The starting design was an antibody Fv that sat against Cas2, a CRISPR-associated endoribonuclease from Ferrovum, with both VH and VL in contact. The structures were computed and every outcome was inferred from them, with nothing measured.

Target sequence, possibly a single domain: MRLWMICYDITDDHARREMEKLLYGFGEKVNFTVFECTLQARQFDALWQRMVALINEGSDSLRAYPLCTWCEERVAFEGRGRRPGLPIDWII

Starting design: VH: QVQLQESGPGLVAPSQSLSITCTVSGFSLTNRTINWVRQPPGKGLEWLGMIYDDDYISYNSALKSRLSISKDNSKSQVFLKMNSLHTDDTARYYCARRGNGSFEYWGQGTTLTVSS VL: DIVLTQSPASLSASVGETVTITCRASGNILDLLAWYQQKQGKSPQLLVYSALFLADGVPSRFSGSGSGTQYSLKINSLQPEDFGSYYCQHSLGSTSTFGGGTKLEIK

Modelled complex:
Amino acid sequence: MRLWMICYDITDDHARREMEKLLYGFGEKVNFTVFECTLQARQFDALWQRMVALINEGSDSLRAYPLCTWCEERVAFEGRGRRPGLPIDWII
Amino acid sequence: QVQLQESGPGLVAPSQSLSITCTVSGFSLTNRTINWVRQPPGKGLEWLGMIYDDDYISYNSALKSRLSISKDNSKSQVFLKMNSLHTDDTARYYCARRGNGSFEYWGQGTTLTVSS
Amino acid sequence: DIVLTQSPASLSASVGETVTITCRASGNILDLLAWYQQKQGKSPQLLVYSALFLADGVPSRFSGSGSGTQYSLKINSLQPEDFGSYYCQHSLGSTSTFGGGTKLEIK
Repeated sequence: MRLWMICYDITDDHARREMEKLLYGFGEKVNFTVFECTLQARQFDALWQRMVALINEGSDSLRAYPLCTWCEERVAFEGRGRRPGLPIDWII
Repeated sequence: QVQLQESGPGLVAPSQSLSITCTVSGFSLTNRTINWVRQPPGKGLEWLGMIYDDDYISYNSALKSRLSISKDNSKSQVFLKMNSLHTDDTARYYCARRGNGSFEYWGQGTTLTVSS
Repeated sequence: DIVLTQSPASLSASVGETVTITCRASGNILDLLAWYQQKQGKSPQLLVYSALFLADGVPSRFSGSGSGTQYSLKINSLQPEDFGSYYCQHSLGSTSTFGGGTKLEIK
């Protein structure tokens, strides 16, 4: 189980909406086109294949960054939202 | 603390319309998905629909023609409206917050009885 | 739409027994399966998310398993507080579906 930051830049509106629908099943939207997803390795592999199918290589980009526990604990954020990883008692 | 609370009319006549309000606290509607679920007496859970942080809405396809979901981010409220009520719509109605693909926080639910 | 077939619909067991509830999906749901416990008169409570992972505060006697279209919830060494109803749920994409439920009763 590992926290992933997933971000994309998709030109086609339909494909971008389908990516959002897909990613909402696996994690939480933290910024426009940025999701944080806590995934098993096999879930990531299956998710990645689905995400790639929505990308036009000539116009779009897709990135996924795994966060180790040390990195996860040190994510800085400001404004709306909450610290990634733990849902309870980090919203104040 | 994260909390959700439903409020509604309790009793409504057939063919009328329903409006139920989910009031949330401890989080912002601008970064969470809210779901509606109902449970008829003695029966299982039925998903009704969800509203995304950006106001995109998905409905249960069997009920889509009668449902409307909306929200007011500044009031921390999500609204479920249903028209053309039947006695079969008698149920406890819940709102729930989605996280990691599941519903981690639920309201207490509010009971709707549809009776002539 | 994905249909979840949950079995058994009801189950009688004694404290200390081990029980297993199953949930079959009509298509691959990418391990996006949750399990909920509902005690009479209460809201559902999340037990397991992503097929395998316990929600915060859930005792280790609960475990989820499965992948693809076949999933199970196992409860080891049943306690008096474990009796109630159990539901599986998927949330792949923009839709969600619940299983029909399993009522777990004390024998």

Numbering runs sequentially along each chain, and residues without a VH or VL label belong to the target.

VH lay along the target helix bearing R17, K21 and Y24. VH Y52 and VH R98 rested against Y24, VH Y56 lay over R17 and K21, and salt bridges joined VH D54 to R17 and VH R32 to E28. VL supplied a greasier surface, with VL L30, VL L32 and VL L92 gathered around F26. Nearby, VL D31 paired with R42, while VL L52 and VL F53 leaned on Q40. Each round mutated the incumbent, the best design so far, and was compared with it.

Round 1 made VH D54→E / VL L32→V, and predicted binding was reduced. The aspartate had paired with target R17 while lying near E20, and the leucine had covered G25 and F26. The mutant could not be placed reliably. A longer acid may have upset the charge arrangement, or the shorter valine may have left a gap. The starting design remained the incumbent.

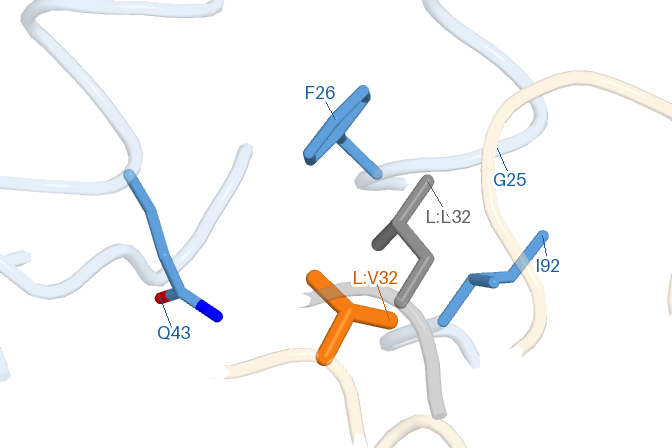
VL L32→V near target G25, F26 and Q43, with the old side chain gray, the new one orange and target residues blue. These views use one predicted model apiece and draw its polar contacts as dashes; the text counts only contacts that most of the models share.

In round 2, VL D56→M left predicted binding essentially unchanged. This CDR-L2 aspartate had no consistent partner, whereas methionine reached I92 at the target's C-terminus. The added hydrophobic contact brought no evident benefit, and the mutation was not kept.

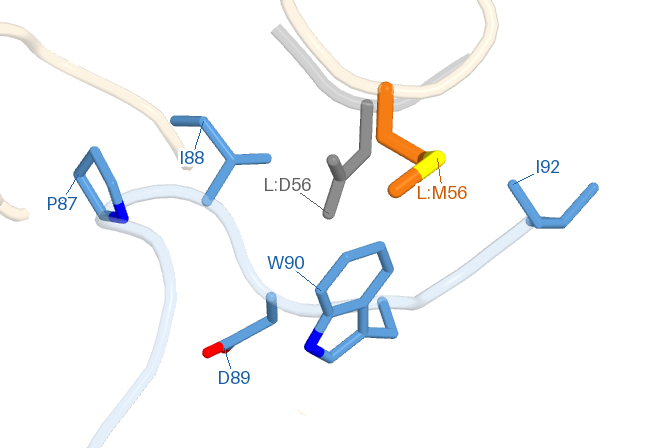
VL D56→M beside target W90 and I92.

Round 3, VH R32→G / VL L32→I, gave a poorer predicted binder and was discarded. Glycine removed the side chain that had paired with target E28, while isoleucine moved a branch closer to the backbone at the position facing G25 and F26. No dependable pose emerged, and either change could have been responsible.

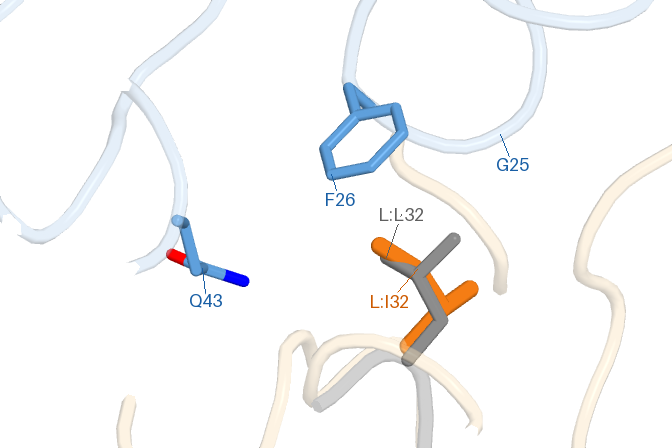
VL L32→I near target G25, F26 and Q43.

With VH Y56→E / VL D31→S in round 4, predicted affinity was lower, and the pair was dropped. The tyrosine had lain across target R17 and K21, hydrogen-bonding to the lysine, and the aspartate had formed a salt bridge with R42. The mutant's placement was uncertain. Glutamate might seem suited to two basic neighbors, but it lacks a ring to cover their long aliphatic stems, and serine cannot replace an ion pair.

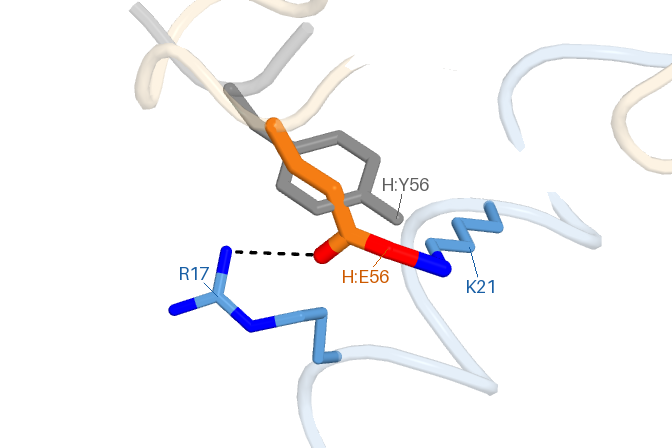
VH Y56→E beside target R17 and K21.

Round 5 combined VL L32→I / VL G93→I and scored below the incumbent, which stayed in place. The CDR-L3 glycine had only grazed target K21, and a bulky residue there may have restricted the loop, though no trustworthy pose was available to show it. Every replacement of VL L32 had now accompanied a setback. This suggested that leucine's shape suited G25 and F26, although a second mutation was present each time.

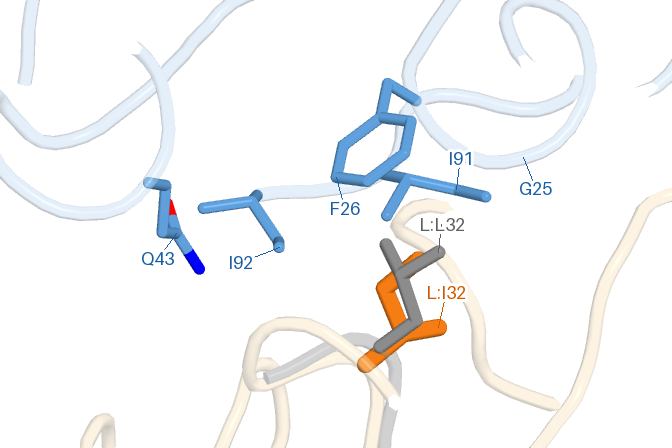
VL L32→I with target G25, F26, Q43, I91 and I92.

For VH N31→D / VL L52→I in round 6, predicted binding was about the same. The CDR-H1 residue traded a glancing contact with target R80 for an equally faint one with E28, and isoleucine rested on Q40 as leucine had. Little had changed at the interface, and neither mutation was retained.

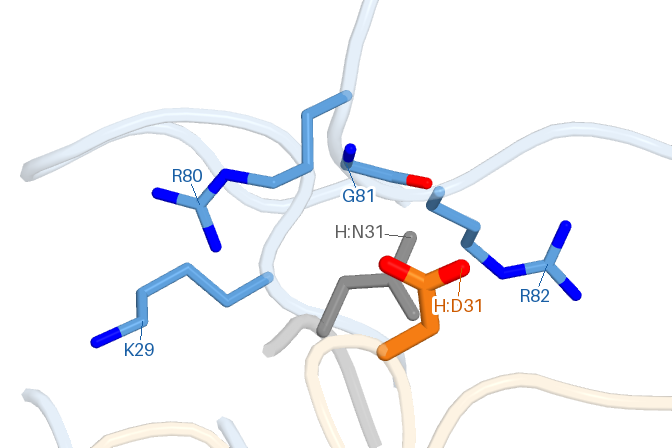
VH N31→D near target K29, R80, G81 and R82.

Round 7 introduced VH N31→S / VL L30→M and produced a better predicted binder. Serine made no regular contact where asparagine had brushed target R80. In CDR-L1, methionine preserved leucine's contacts with F26 and R50 and extended them to A46 and L47. Its longer, flexible chain plausibly fitted this largely nonpolar patch between helices more fully, although the serine's share was not separated. The double mutant became the incumbent.

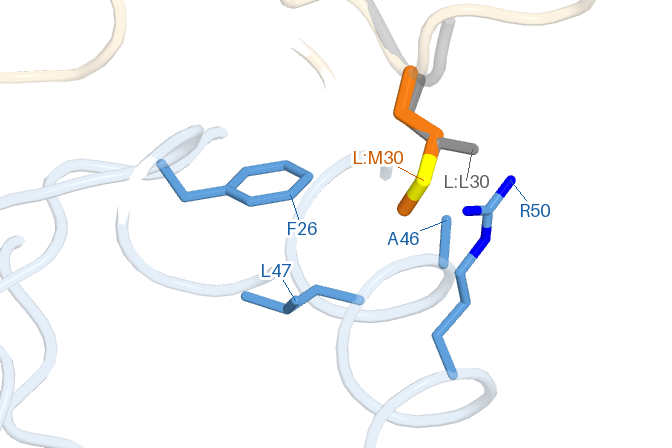
VL L30→M among target F26, A46, L47 and R50.

In round 8, VL F53→Y / VL G93→V scored far below the incumbent and was rejected. Phenylalanine had lain against target M1 and Q40, and the mutant had no well-defined binding mode. The added hydroxyl may have been hard to accommodate. Alternatively, as in round 5, CDR-L3 may have needed the conformational freedom of glycine, which a β-branched residue lacks.

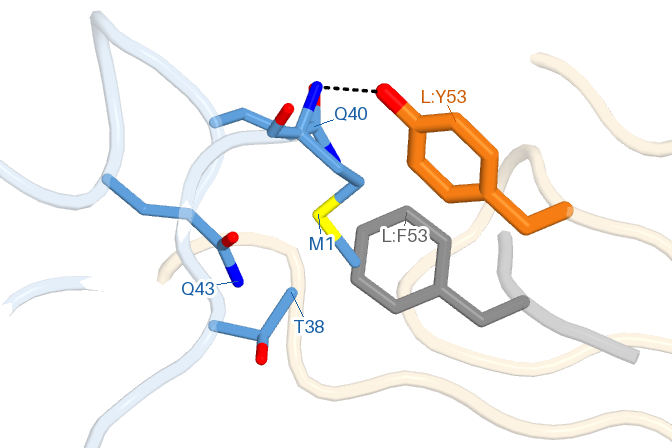
VL F53→Y near target M1, T38, Q40 and Q43.

VH R98→H, in round 9, made no appreciable difference to predicted affinity. The CDR-H3 arginine had pressed against target Y24, whereas histidine only skimmed Y24, G25 and E28. That packing therefore seemed dispensable, but with nothing gained, arginine stayed.

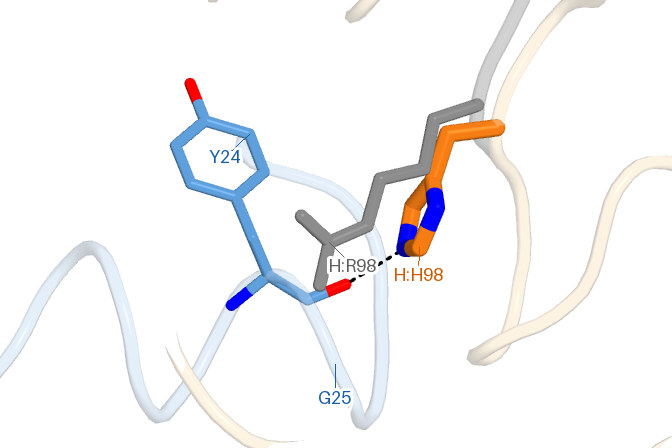
VH R98→H beside target Y24 and G25.

Round 10 tested VL M30→D, and predicted binding was sharply reduced. Methionine had nestled among target F26, A46, L47 and R50, and with aspartate the complex could no longer be modelled convincingly. As a single mutation, this showed clearly that the position mattered. A short, charged side chain would probably be costly to bury here, even with R50 nearby. Methionine was retained.

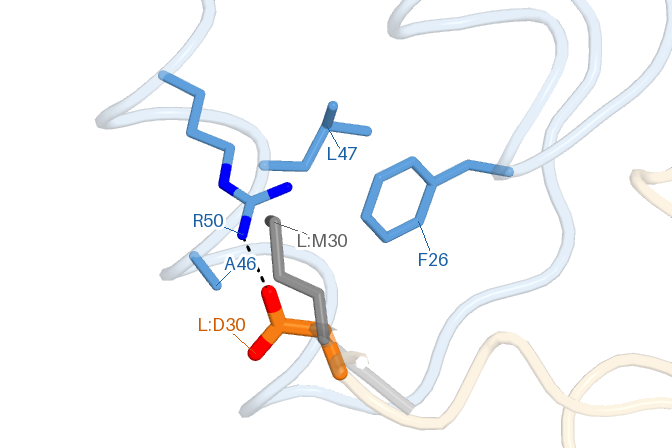
VL M30→D among target F26, A46, L47 and R50.

Predicted affinity was higher after VH R32→Y in round 11. By this stage the arginine made only marginal contact with target E28. Tyrosine instead lay against R82, while VH Y56 lost its packing on R17. An aromatic ring is a good partner for an arginine side chain, and the mutation also removed a positive charge that had been close to R82 in the starting design. Either effect may have helped, and the mutant became the incumbent.

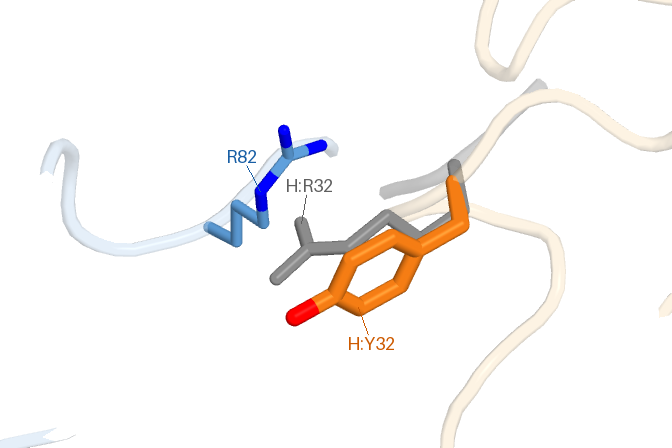
VH R32→Y beside target R82, with the old binder laid onto the new pose.

Round 12 brought VH S58→D / VL F53→N, and predicted binding was improved. The CDR-H2 serine had lacked a stable partner, but aspartate formed a salt bridge with target K21. Asparagine gave up phenylalanine's packing on M1 and Q40, keeping only a light touch on M1.

The pose also shifted. VH T33 settled on Y24, and VH D53 paired with K29 while approaching the like-charged E20. VH Y32 left R82, and the hydrogen bonds from VH R98 to Y24 and from VL S50 to Q40 disappeared. The new ion pairs were a plausible source of the gain, but neither mutation could be credited alone. Both were carried forward.

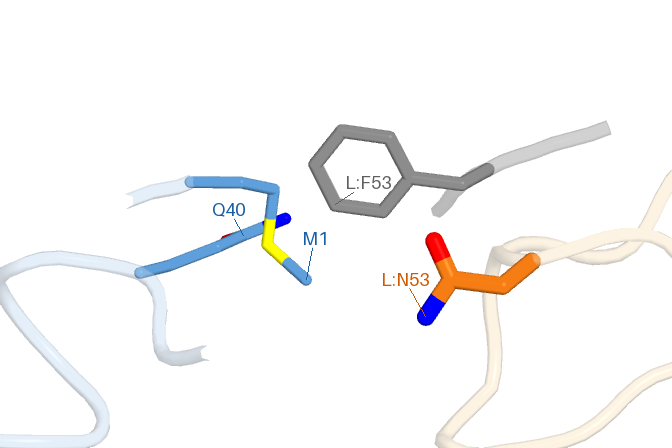
VL F53→N near target M1 and Q40.

Round 13, VH N100→Q, scored level with the incumbent and was not adopted. The backbone hydrogen bond from this CDR-H3 position to target E28 survived, while asparagine's packing on E28 and a main-chain bond between VH G101 and Y24 were lost. The exact side chain appeared to matter little.

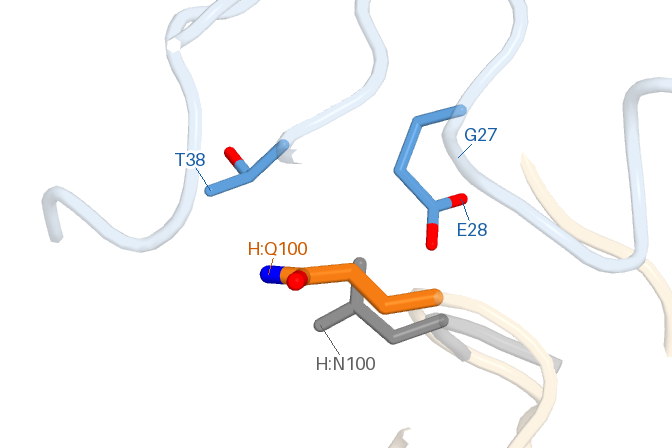
VH N100→Q near target G27, E28 and T38.

In round 14, VH D53→K / VL L52→I yielded a poorer predicted binder. Lysine relieved the like-charge contact with target E20 but sacrificed the salt bridge to K29, instead lying along that residue and bonding to its backbone. Isoleucine made fuller contact with Q40. Elsewhere, VH D54 paired with K29, VH Y32 returned to R82 and VL N53 met M1, while VH T33 and VH G101 lost their hold on Y24. Because VL L52→I had been tolerated in round 6, the charge reversal was the likelier cause. The incumbent stood.

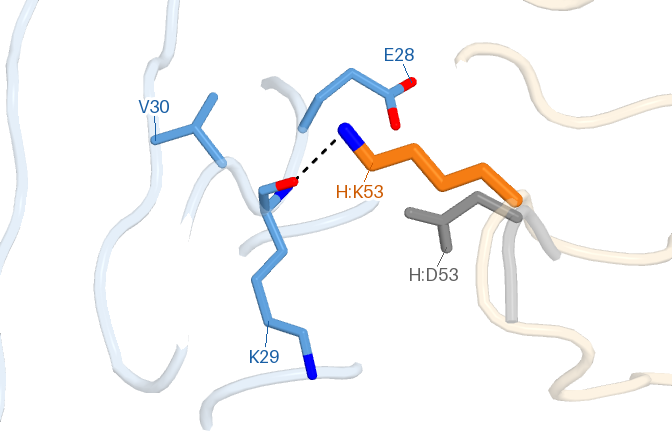
VH D53→K near target E28, K29 and V30, with the old binder laid onto the new pose.

Round 15 paired VH T33→P / VH N100→H and scored above the incumbent, replacing it. Proline rested on target Y24 as threonine had, and histidine kept the backbone hydrogen bond to E28 without asparagine's packing. VH R98 and VH G101 lost their contacts with Y24, and VH R97 came near the like-charged R82. These contacts did not explain the gain. Proline may have stiffened CDR-H1 favorably, but it was never tested alone.

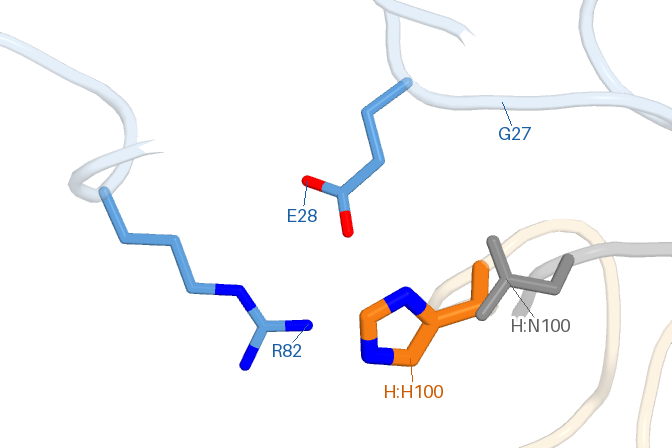
VH N100→H near target G27, E28 and R82.

With VL L92→V in round 16, predicted binding was effectively unchanged. Leucine by now only brushed target L22 and R50. Valine lost those contacts, and VL M30 slipped off L47, at little apparent cost. The mutation was not kept.

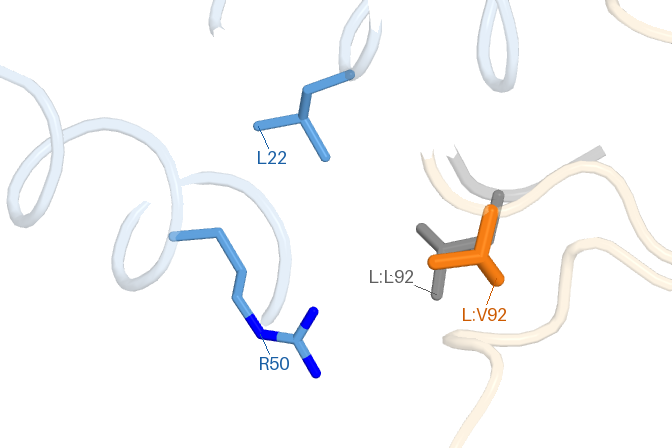
VL L92→V near target L22 and R50.

The best design overall was that of round 15, carrying VH N31→S / R32→Y / T33→P / S58→D / N100→H and VL L30→M / F53→N. It was a far better predicted binder than the starting design, although its modelled interface was only moderately certain.

Final design: VH: QVQLQESGPGLVAPSQSLSITCTVSGFSLTSYPINWVRQPPGKGLEWLGMIYDDDYIDYNSALKSRLSISKDNSKSQVFLKMNSLHTDDTARYYCARRGHGSFEYWGQGTTLTVSS VL: DIVLTQSPASLSASVGETVTITCRASGNIMDLLAWYQQKQGKSPQLLVYSALNLADGVPSRFSGSGSGTQYSLKINSLQPEDFGSYYCQHSLGSTSTFGGGTKLEIK

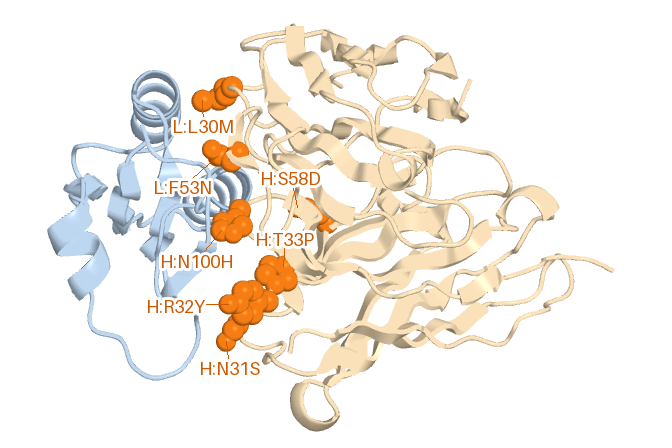
The final complex, with the target pale blue, the binder pale orange and side chains that differ from the start shown as orange spheres.

Taken together, the predictions favored a hydrophobic anchor flanked by complementary charges. The clearest preference was for a nonpolar side chain, methionine in the best design, at VL 30 against target F26, A46, L47 and R50. Beside it, VL L32 covered G25 and F26, and VL D31 paired with R42. On the other side, VH P33, VH Y52 and VH Y56 provided rings against Y24, K21 and R17, while aspartates at VH 53, 54 and 58 met K29, R17 and K21, respectively. VH T30, VH S31 and VH Y105 added hydrogen bonds to the R80–R82 loop, and VH H100 bonded to E28 through the backbone. Tyrosine was favored over arginine at VH 32, though its contact with R82 did not persist.

Above all, the predictions argued against aspartate at VL 30. Less certainly, because these changes came in pairs, they disfavored β-branched residues at VL 32 and VL 93, lysine at VH 53, and giving up VH Y56 together with VL D31.